# Side-chain changes at the interface of a nanobody and an acyl carrier protein

A small, largely helical protein with greasy side chains interspersed among charged ones poses a problem of placement: a binder must cover nonpolar surface without stranding a charge away from water. The target here was an acyl carrier protein from Nocardia, and the binder was a nanobody (VHH). All structures and binding outcomes were computational predictions, with no laboratory measurement.

Target sequence: MTHNRIHTSSEVTDTVLRMFGTELDTEVRPHDAISDLSAIDSVKLMRLVTDLEDHYRISLDDDAVFTVTTVGDLIDLVSTTLDSQP

Starting nanobody: DVQLVESGGGLVQAGGSLRLSCAASGFISSNDVMYWGRQAPGKGREWVSGIELGTGNTAYASSVKGRFTISRDNAKNTLYLQMNNLKPEDTALYYCVKANVNYRNGIPILLIHRYWGQGTQVTVSS

Folding the sequences together gives this model.
């Protein structure tokens, strides 16, 4: 990949945790199961995924998103997708 | 298979209004989310507004809150976006999306598949 990337694994982690925390008004950790996050609903989840895609200008593979269980899994998917960008 | 067809775009003067429609065909579940996105030329995509079909819960991007209203007509399987007080910066291709949501223990955990419309152009002149 990467074109001139300034996104590190640490930066991706911080961004994802901040976006989830802001949307859900709670502290979020990578080991949290998304299904266990209080106040999560399908509109909020969809917006969070879409906002991450827009922020990084990526498209997350729908089949790969299906396998995500924890917030950390999503962080890994974002990082992997960024690394595979031209 | 799900198909989404947007309509209602066009050219409008600043301060004007438009109502976009997204006609959905195929299987639509009450567990699904539908949303409008937009993309201006040379810019990234922007999430605009979404609705959870089962609950009717909605959300809006801050840039459109108070000006745009998402709604749906269950009998016609159609999603709407009422856009008021339009500004030149609202100029974009507007597209609708349906997302299947996977649930575990009644709690949404993942978007598992998205179906995309082709979009309808909105152009706001000053």
């Amino acid at each position: 990949m990467t074109h001139n990337r300034i996104h590190t694994s640490s930066e991706v982690t911080d961004t994802v945790l901040r976006m989830f925390g802001t949307e859900l008004d709670t502290e979020v950790r990578p080991h949290d199961a998304i299904s266990d996050l209080s106040a999560i609903d399908s509109v909020k989840l969809m917006r969070l995924v879409t906002d991450l895609e827009d922020h990084y200008r990526i498209s997350l593979d729908d089949d790969a998103v299906f396998t995500v269980t924890t917030v950390g899994d999503l962080i890994d998917l974002v990082s992997t997708t960024l690394d595979s960008q031209p | 298979d799900v198909q989404l067809v947007e309509s209602g775009g066009g050219l409008v003067q600043a301060g004007g209004s438009l109502r976009l429609s997204c006609a959905a065909s195929g299987f639509i579940s009450s567990n699904d989310v539908m949303y409008w996105g937009r993309q201006a030329p040379g810019k990234g995509r922007e999430w605009v507004s979404g609705i959870e079909l089962g609950t009717g819960n909605t959300a809006y991007a801050s840039s459109v809150k108070g000006r745009f209203t998402i709604s749906r007509d269950n009998a016609k399987n159609t999603l709407y976006l009422q856009m008021n007080n339009l500004k030149p910066e609202d100029t974009a291709l507007y597209y609708c999306v349906k997302a299947n949501v996977n649930y575990r223990n009644g709690i949404p955990i993942l978007l598992i598949h998205r179906y995309w419309g082709q979009g309808t152009q909105v152009t706001v002149s000053s």

Residues are numbered sequentially along each chain, not by an antibody scheme. Every change was made in the binder, and each candidate was built on and compared with the incumbent, the best design so far.

## CDR1 and CDR3

With V33W and P108K in place, predicted binding was far weaker than for the starting design. Binder Val33 had rested against target Ser42, Val43 and Met46, and Pro108 against Ser42. Tryptophan may have crowded this patch, but no reliable pose emerged to show it.

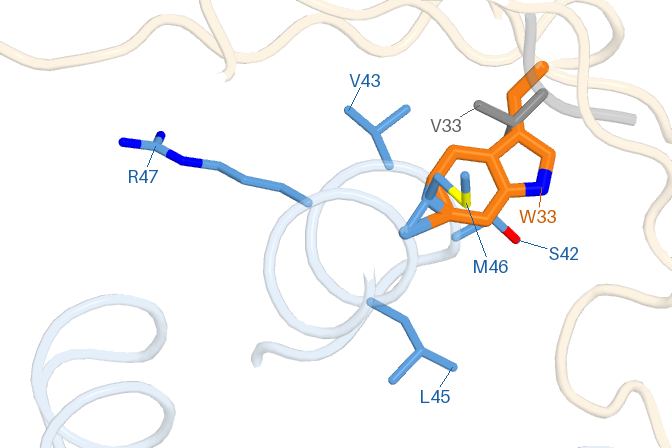
V33W near target Ser42, Val43 and Met46, with the old side chain gray, the new one orange and target residues blue. The close-ups each come from a single predicted structure, whose polar contacts are dashed; the discussion ignores those that don't recur across predictions.

The pair L110Q and R114L was a large predicted setback, again without a dependable pose. Binder Leu110 had covered target Val65 and Val68, while Arg114 formed a salt bridge with target Glu53. Each replacement plausibly mismatched its surroundings, polar against nonpolar and the reverse.

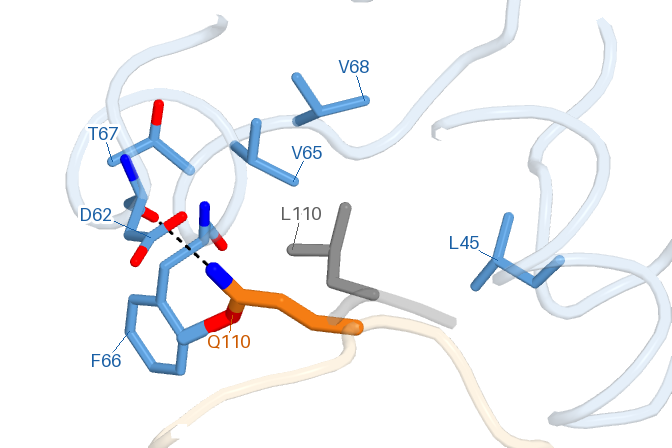
L110Q near target Leu45, Val65 and Val68.

Through N57T, L110F, I112V and H113R, predicted affinity rose, and this candidate became the incumbent. Binder Phe110 kept target Val65 and Val68 and also reached Ile34, Leu45 and Val49. Val112 settled against target Phe66, while positions 57 and 113 stayed peripheral. The aromatic ring probably filled the nonpolar pocket better, although no change was isolated.

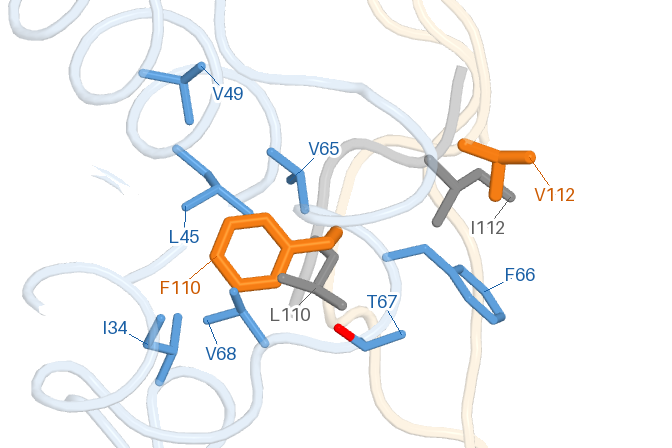
L110F and I112V with target Ile34, Leu45, Val49, Val65 and Phe66.

## CDR2 and the CDR3 pocket contacts

Following I51Y and F110G, predicted affinity decreased. Binder position 51 only grazed target Val43 with either residue, whereas Gly110 gave up the pocket and merely brushed target Leu45. Binder Arg104 also lost a hydrogen bond to target Thr69. The vacated pocket was the likelier cause.

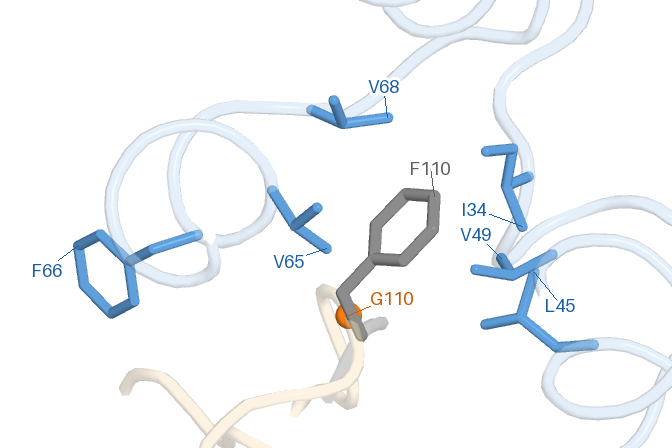
F110G with target Ile34, Leu45, Val49, Val65 and Val68.

With G50D and A99K, modelled binding was much weaker, and the complex could not be placed confidently. Binder Gly50 had lain at the edge of target Val43, and Ala99 against Met46. Both changes put bulk and charge beside nonpolar groups, where shedding water would probably be costly.

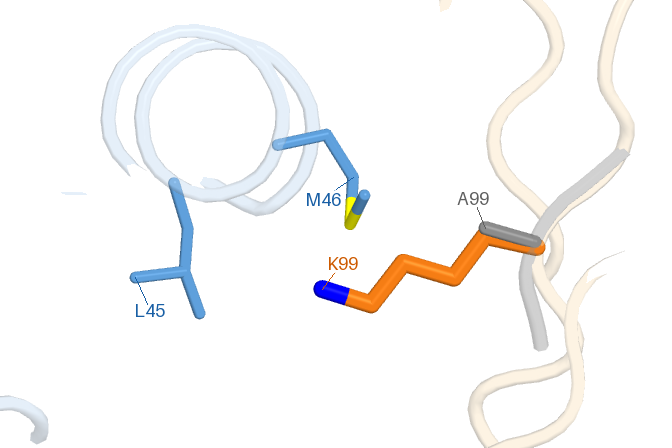
A99K laid onto the earlier pose, near target Leu45 and Met46.

I109T with L111Q was a predicted improvement and was carried forward. Binder Leu111 had contacted target Met46 and Asp62; Gln111 lay against Phe66 instead, and Thr109 remained marginal. Binder Pro108 gained target Ile40, Asp41 and Ser42, although Tyr60 and Arg104 lost hydrogen bonds and Val112 left Phe66. The benefit may have come from a reseating of CDR3.

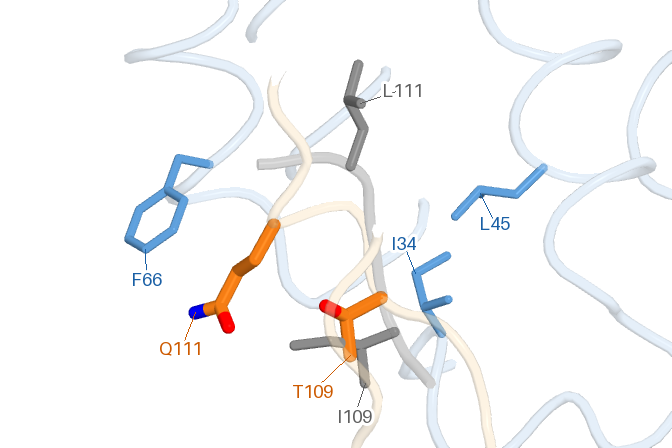
L111Q and I109T with target Ile34, Leu45 and Phe66, the old binder laid onto the new pose.

When G50D, E52D, Q111T and R114E were introduced, predicted affinity fell sharply, leaving no trustworthy pose. Binder Arg114 had formed salt bridges with target Glu53 and Asp62, which would be expected to repel glutamate. The other changes enlarged Gly50 and shortened the binder side chains contacting target Ser42 and Phe66, so the cause remained unresolved.

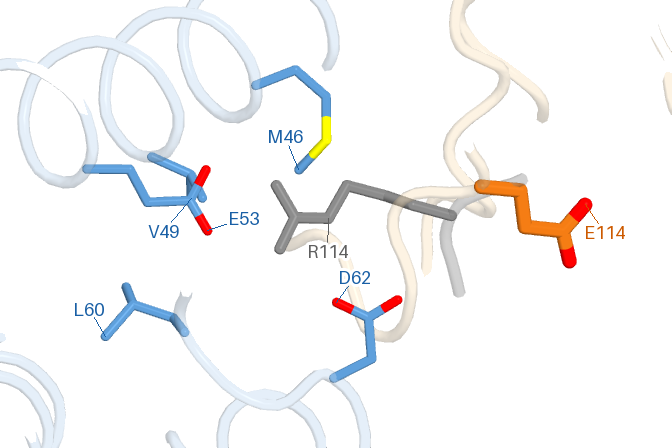
R114E laid onto the earlier pose, near target Glu53, Leu60 and Asp62.

After N102S, F110A, V112T and R114Q, computed affinity decreased greatly, and the pose was uncertain. Binder Asn102 had been peripheral, but Phe110 had filled a pocket now including target Phe20 and Leu74, and Val112 had covered Met46. Losing this nonpolar contact along with the charge of Arg114 probably removed several supports at once.

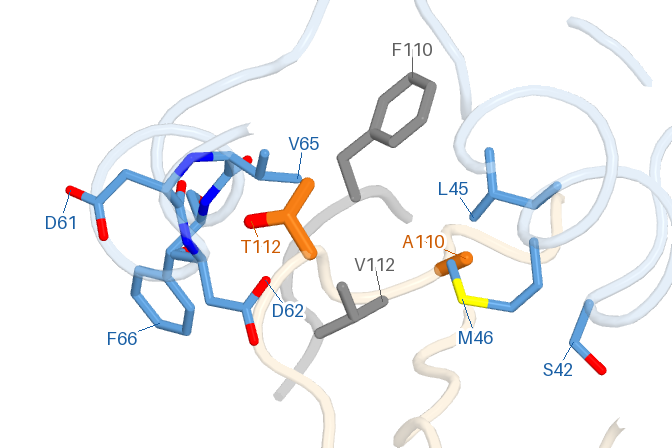
F110A and V112T laid onto the earlier pose, near target Leu45, Met46 and Val65.

With A99V and T109R, predicted binding was far weaker. Binder Val99 still contacted target Met46, and Arg109 only skimmed Ser35. Binder Val33 lost Met46 and Pro108 lost Ile40 and Asp41, despite a new hydrogen bond from framework Arg45 to target Ser59. The larger residues may have displaced their neighbours.

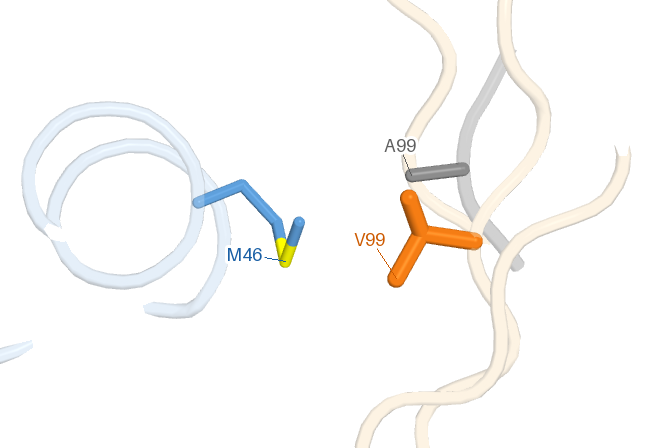
A99V beside target Met46.

F110P with Q111G was a predicted setback. Binder Pro110 scarcely reached target Phe66 and Thr67, and Gly111 traded packing on Phe66 for a glancing approach to Asp63. The pocket lost its ring, and both residues could also have altered the loop's backbone.

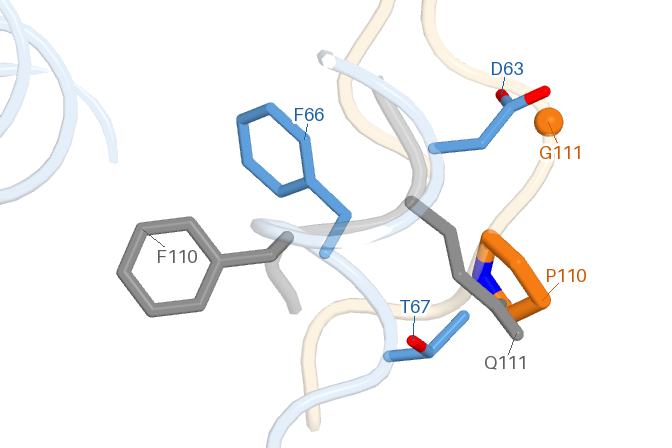
F110P and Q111G with target Asp63, Phe66 and Thr67, the old binder laid onto the new pose.

Through G50V and F110K, predicted affinity dropped steeply, with no credible pose. Lysine at binder position 110 would bring a charge among target Ile34, Leu45 and Val65. Valine added bulk where binder Gly50 had approached target Val43, and either change could have been disruptive.

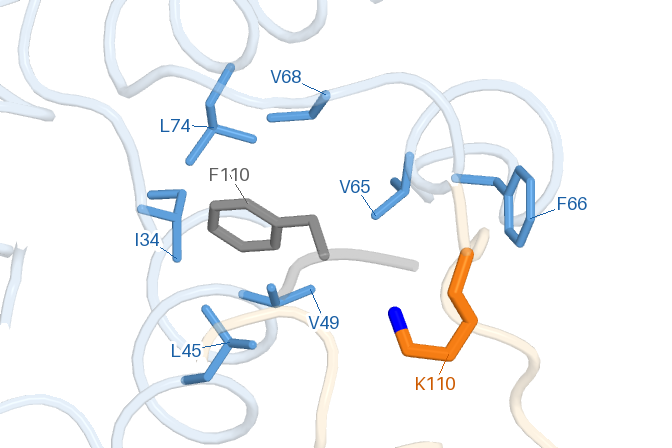
F110K laid onto the earlier pose, near target Ile34, Leu45, Val65 and Leu74.

## Contacts around target Ser42 and Met46, and the pocket rim

Following Y35D and T109Q, predicted affinity declined. Binder Tyr35 had covered target Met46 and hydrogen-bonded to Thr50; the short, charged aspartate did neither. Gln109 stayed marginal, while binder Trp47 lost target Val43 and Phe110 lost Phe20. Removal of the tyrosine seemed the more direct explanation.

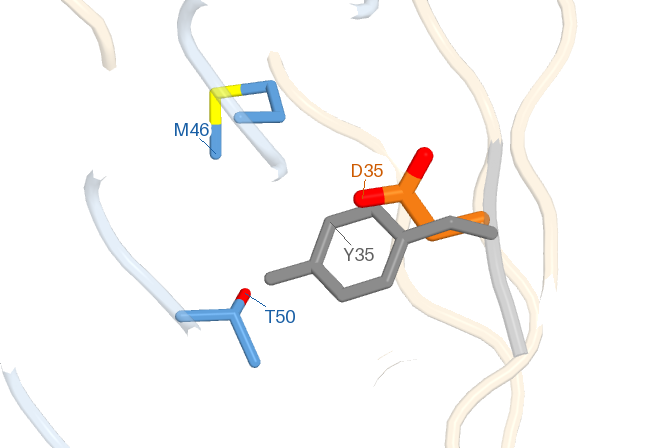
Y35D with target Met46 and Thr50.

With E52D and A99Y, modelled binding was weaker. Binder Asp52 preserved the hydrogen bond to target Ser42, and Tyr99 added one to that serine's backbone while still touching Met46. However, binder Val33 lost Ser42, Val43 and Met46, suggesting that the new bond came at the expense of close packing.

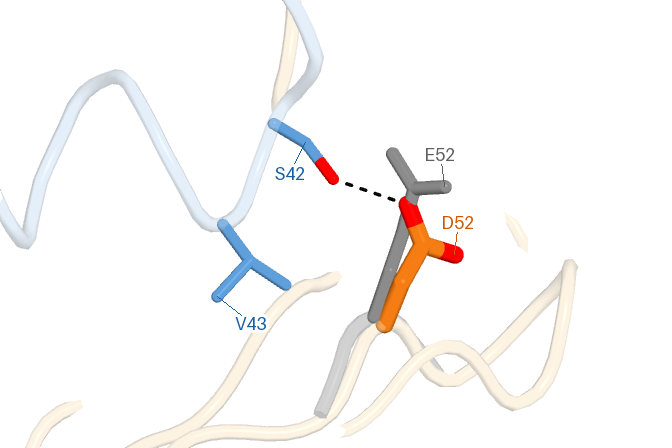
E52D with target Ser42 and Val43.

T57N with T109F was a predicted setback. Binder position 57 stayed peripheral, but Phe109 packed against target Leu45, Val65, Phe66 and Val68, and the pose shifted. Despite gains elsewhere, binder Tyr35 lost its bond to target Thr50, and Pro108 left Ile40 and Asp41. The extra ring apparently did not repay that rearrangement.

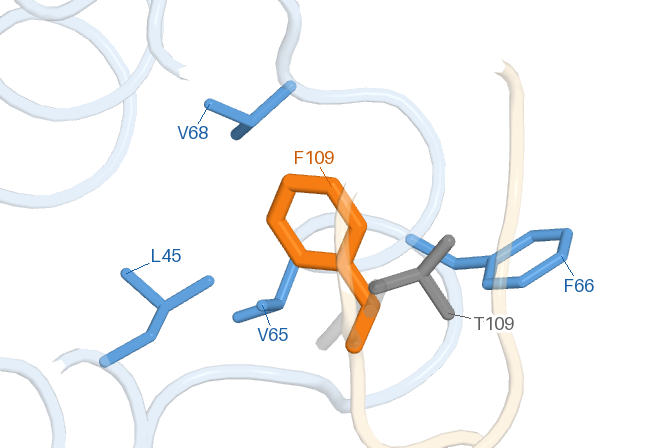
T109F with target Leu45, Val65, Phe66 and Val68, the old binder laid onto the new pose.

Through the conservative changes T57S and R113K, predicted affinity fell. Before and after, binder position 57 only brushed target Asp41 and Val43, and position 113 did the same at Asp62. The contacts did not explain this result.

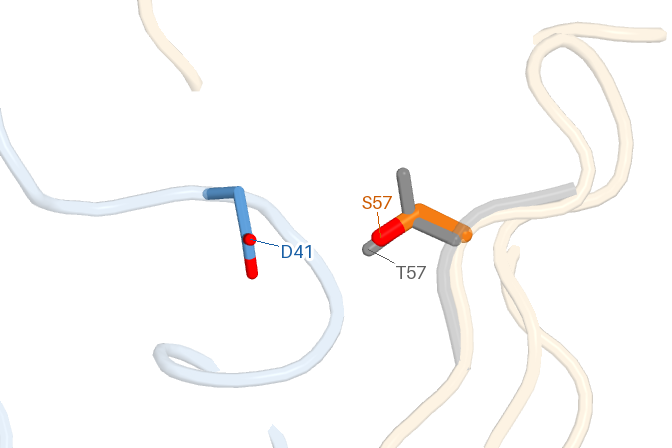
T57S near target Asp41.

After G50T and F110N, computed affinity decreased markedly, and no pose was well defined. A small polar amide at binder position 110 was presumably a poor substitute for a ring among target Phe20, Ile34 and Leu45. Gly50 was also enlarged, so the effects could not be separated.

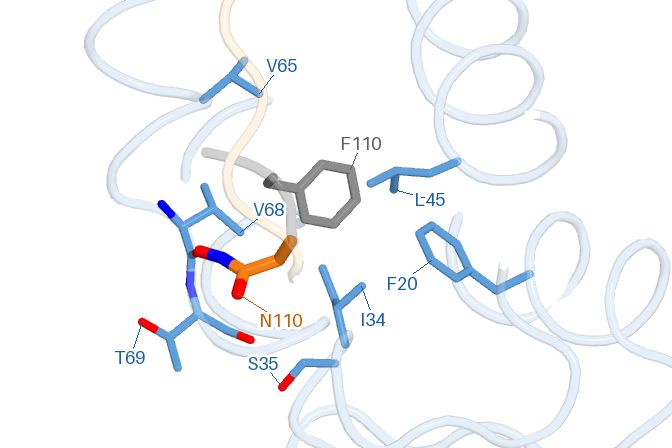
F110N near target Phe20, Ile34, Leu45 and Val65.

## CDR3 flanks and the CDR2 edge

With I107S and P108K, predicted binding was stronger, and this candidate became the incumbent. Binder Ser107 made no stable contact where isoleucine had touched target Ser35. Lys108 exchanged packing on target Ile40, Asp41 and Ser42 for a salt bridge with Asp36, and binder Tyr60 regained its backbone hydrogen bond to target Arg47. Lysine was thus tolerated here, suggesting that the earlier loss with P108K reflected V33W or the different loop context.

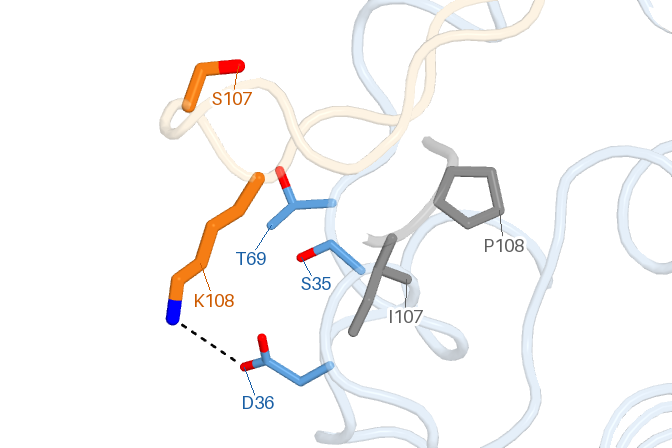
P108K and I107S with target Ser35 and Asp36, the old binder laid onto the new pose.

K108P with V112F was a predicted improvement and was retained. Binder Pro108 gave up the salt bridge and recovered target Ile40, Asp41 and Ser42. Phe112 extended beyond target Met46 to Val49, Asp62 and Val65, and Ser107 hydrogen-bonded to the backbone of target Ser35. Broader nonpolar coverage plausibly helped, although neither change was tested alone.

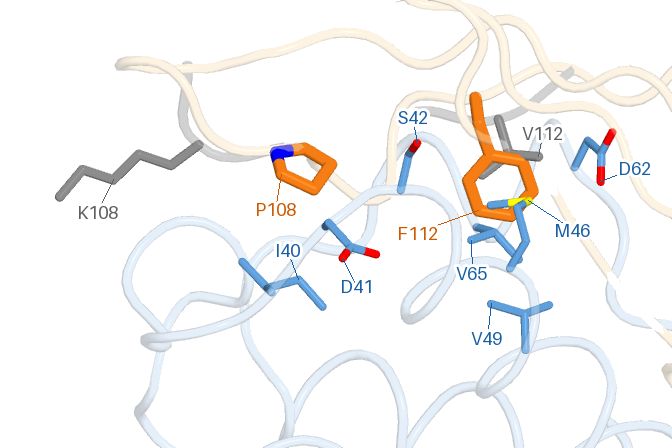
V112F and K108P with target Ile40, Ser42, Met46, Val49 and Val65.

Through E52S and R104S, predicted affinity held about steady, and the incumbent was kept. Binder Ser52 lost the glutamate's hydrogen bonds to target Ser42, position 104 remained marginal, and Val33 regained target Met46. Those bonds appeared dispensable, or their loss was offset.

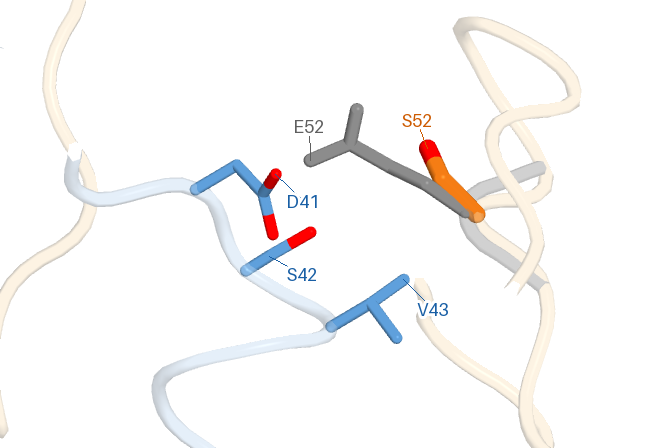
E52S with target Asp41, Ser42 and Val43.

## The resulting interface

The best design carried N57T, I107S, I109T, L110F, L111Q, I112F and H113R. Its interface was modelled confidently, and its predicted binding far exceeded that of the start.

Final nanobody: DVQLVESGGGLVQAGGSLRLSCAASGFISSNDVMYWGRQAPGKGREWVSGIELGTGTTAYASSVKGRFTISRDNAKNTLYLQMNNLKPEDTALYYCVKANVNYRNGSPTFQFRRYWGQGTQVTVSS

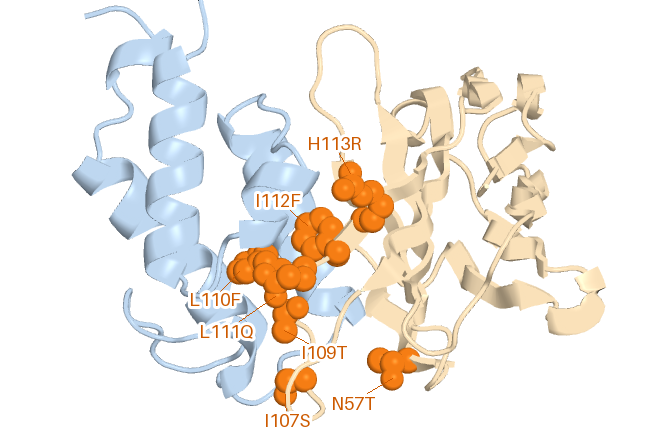
The final complex, with the target pale blue, the binder pale orange and side chains differing from the start as orange spheres.

The predictions favored a CDR3 with Phe110 in the target pocket of Phe20, Ile34, Leu45, Val65, Val68 and Leu74, and Phe112 over target Met46 and Val49. Beside these rings, they favored polar partners: Gln111 for the backbone of target Phe66 and Val68, Ser107 for that of Ser35, Arg113 for Asp63, and Arg114 for Glu53 and Asp62. Binder Val33, Tyr35, Trp47 and Pro108 supplied packing along the target stretch from Ile40 to Thr50.

The predictions disfavored small or polar residues at binder position 110, loss of the positive charge at 114, aspartate at 35, and side chains larger than Gly50, Ala99 or Thr109. Because changes always came in groups, these preferences remained inferences.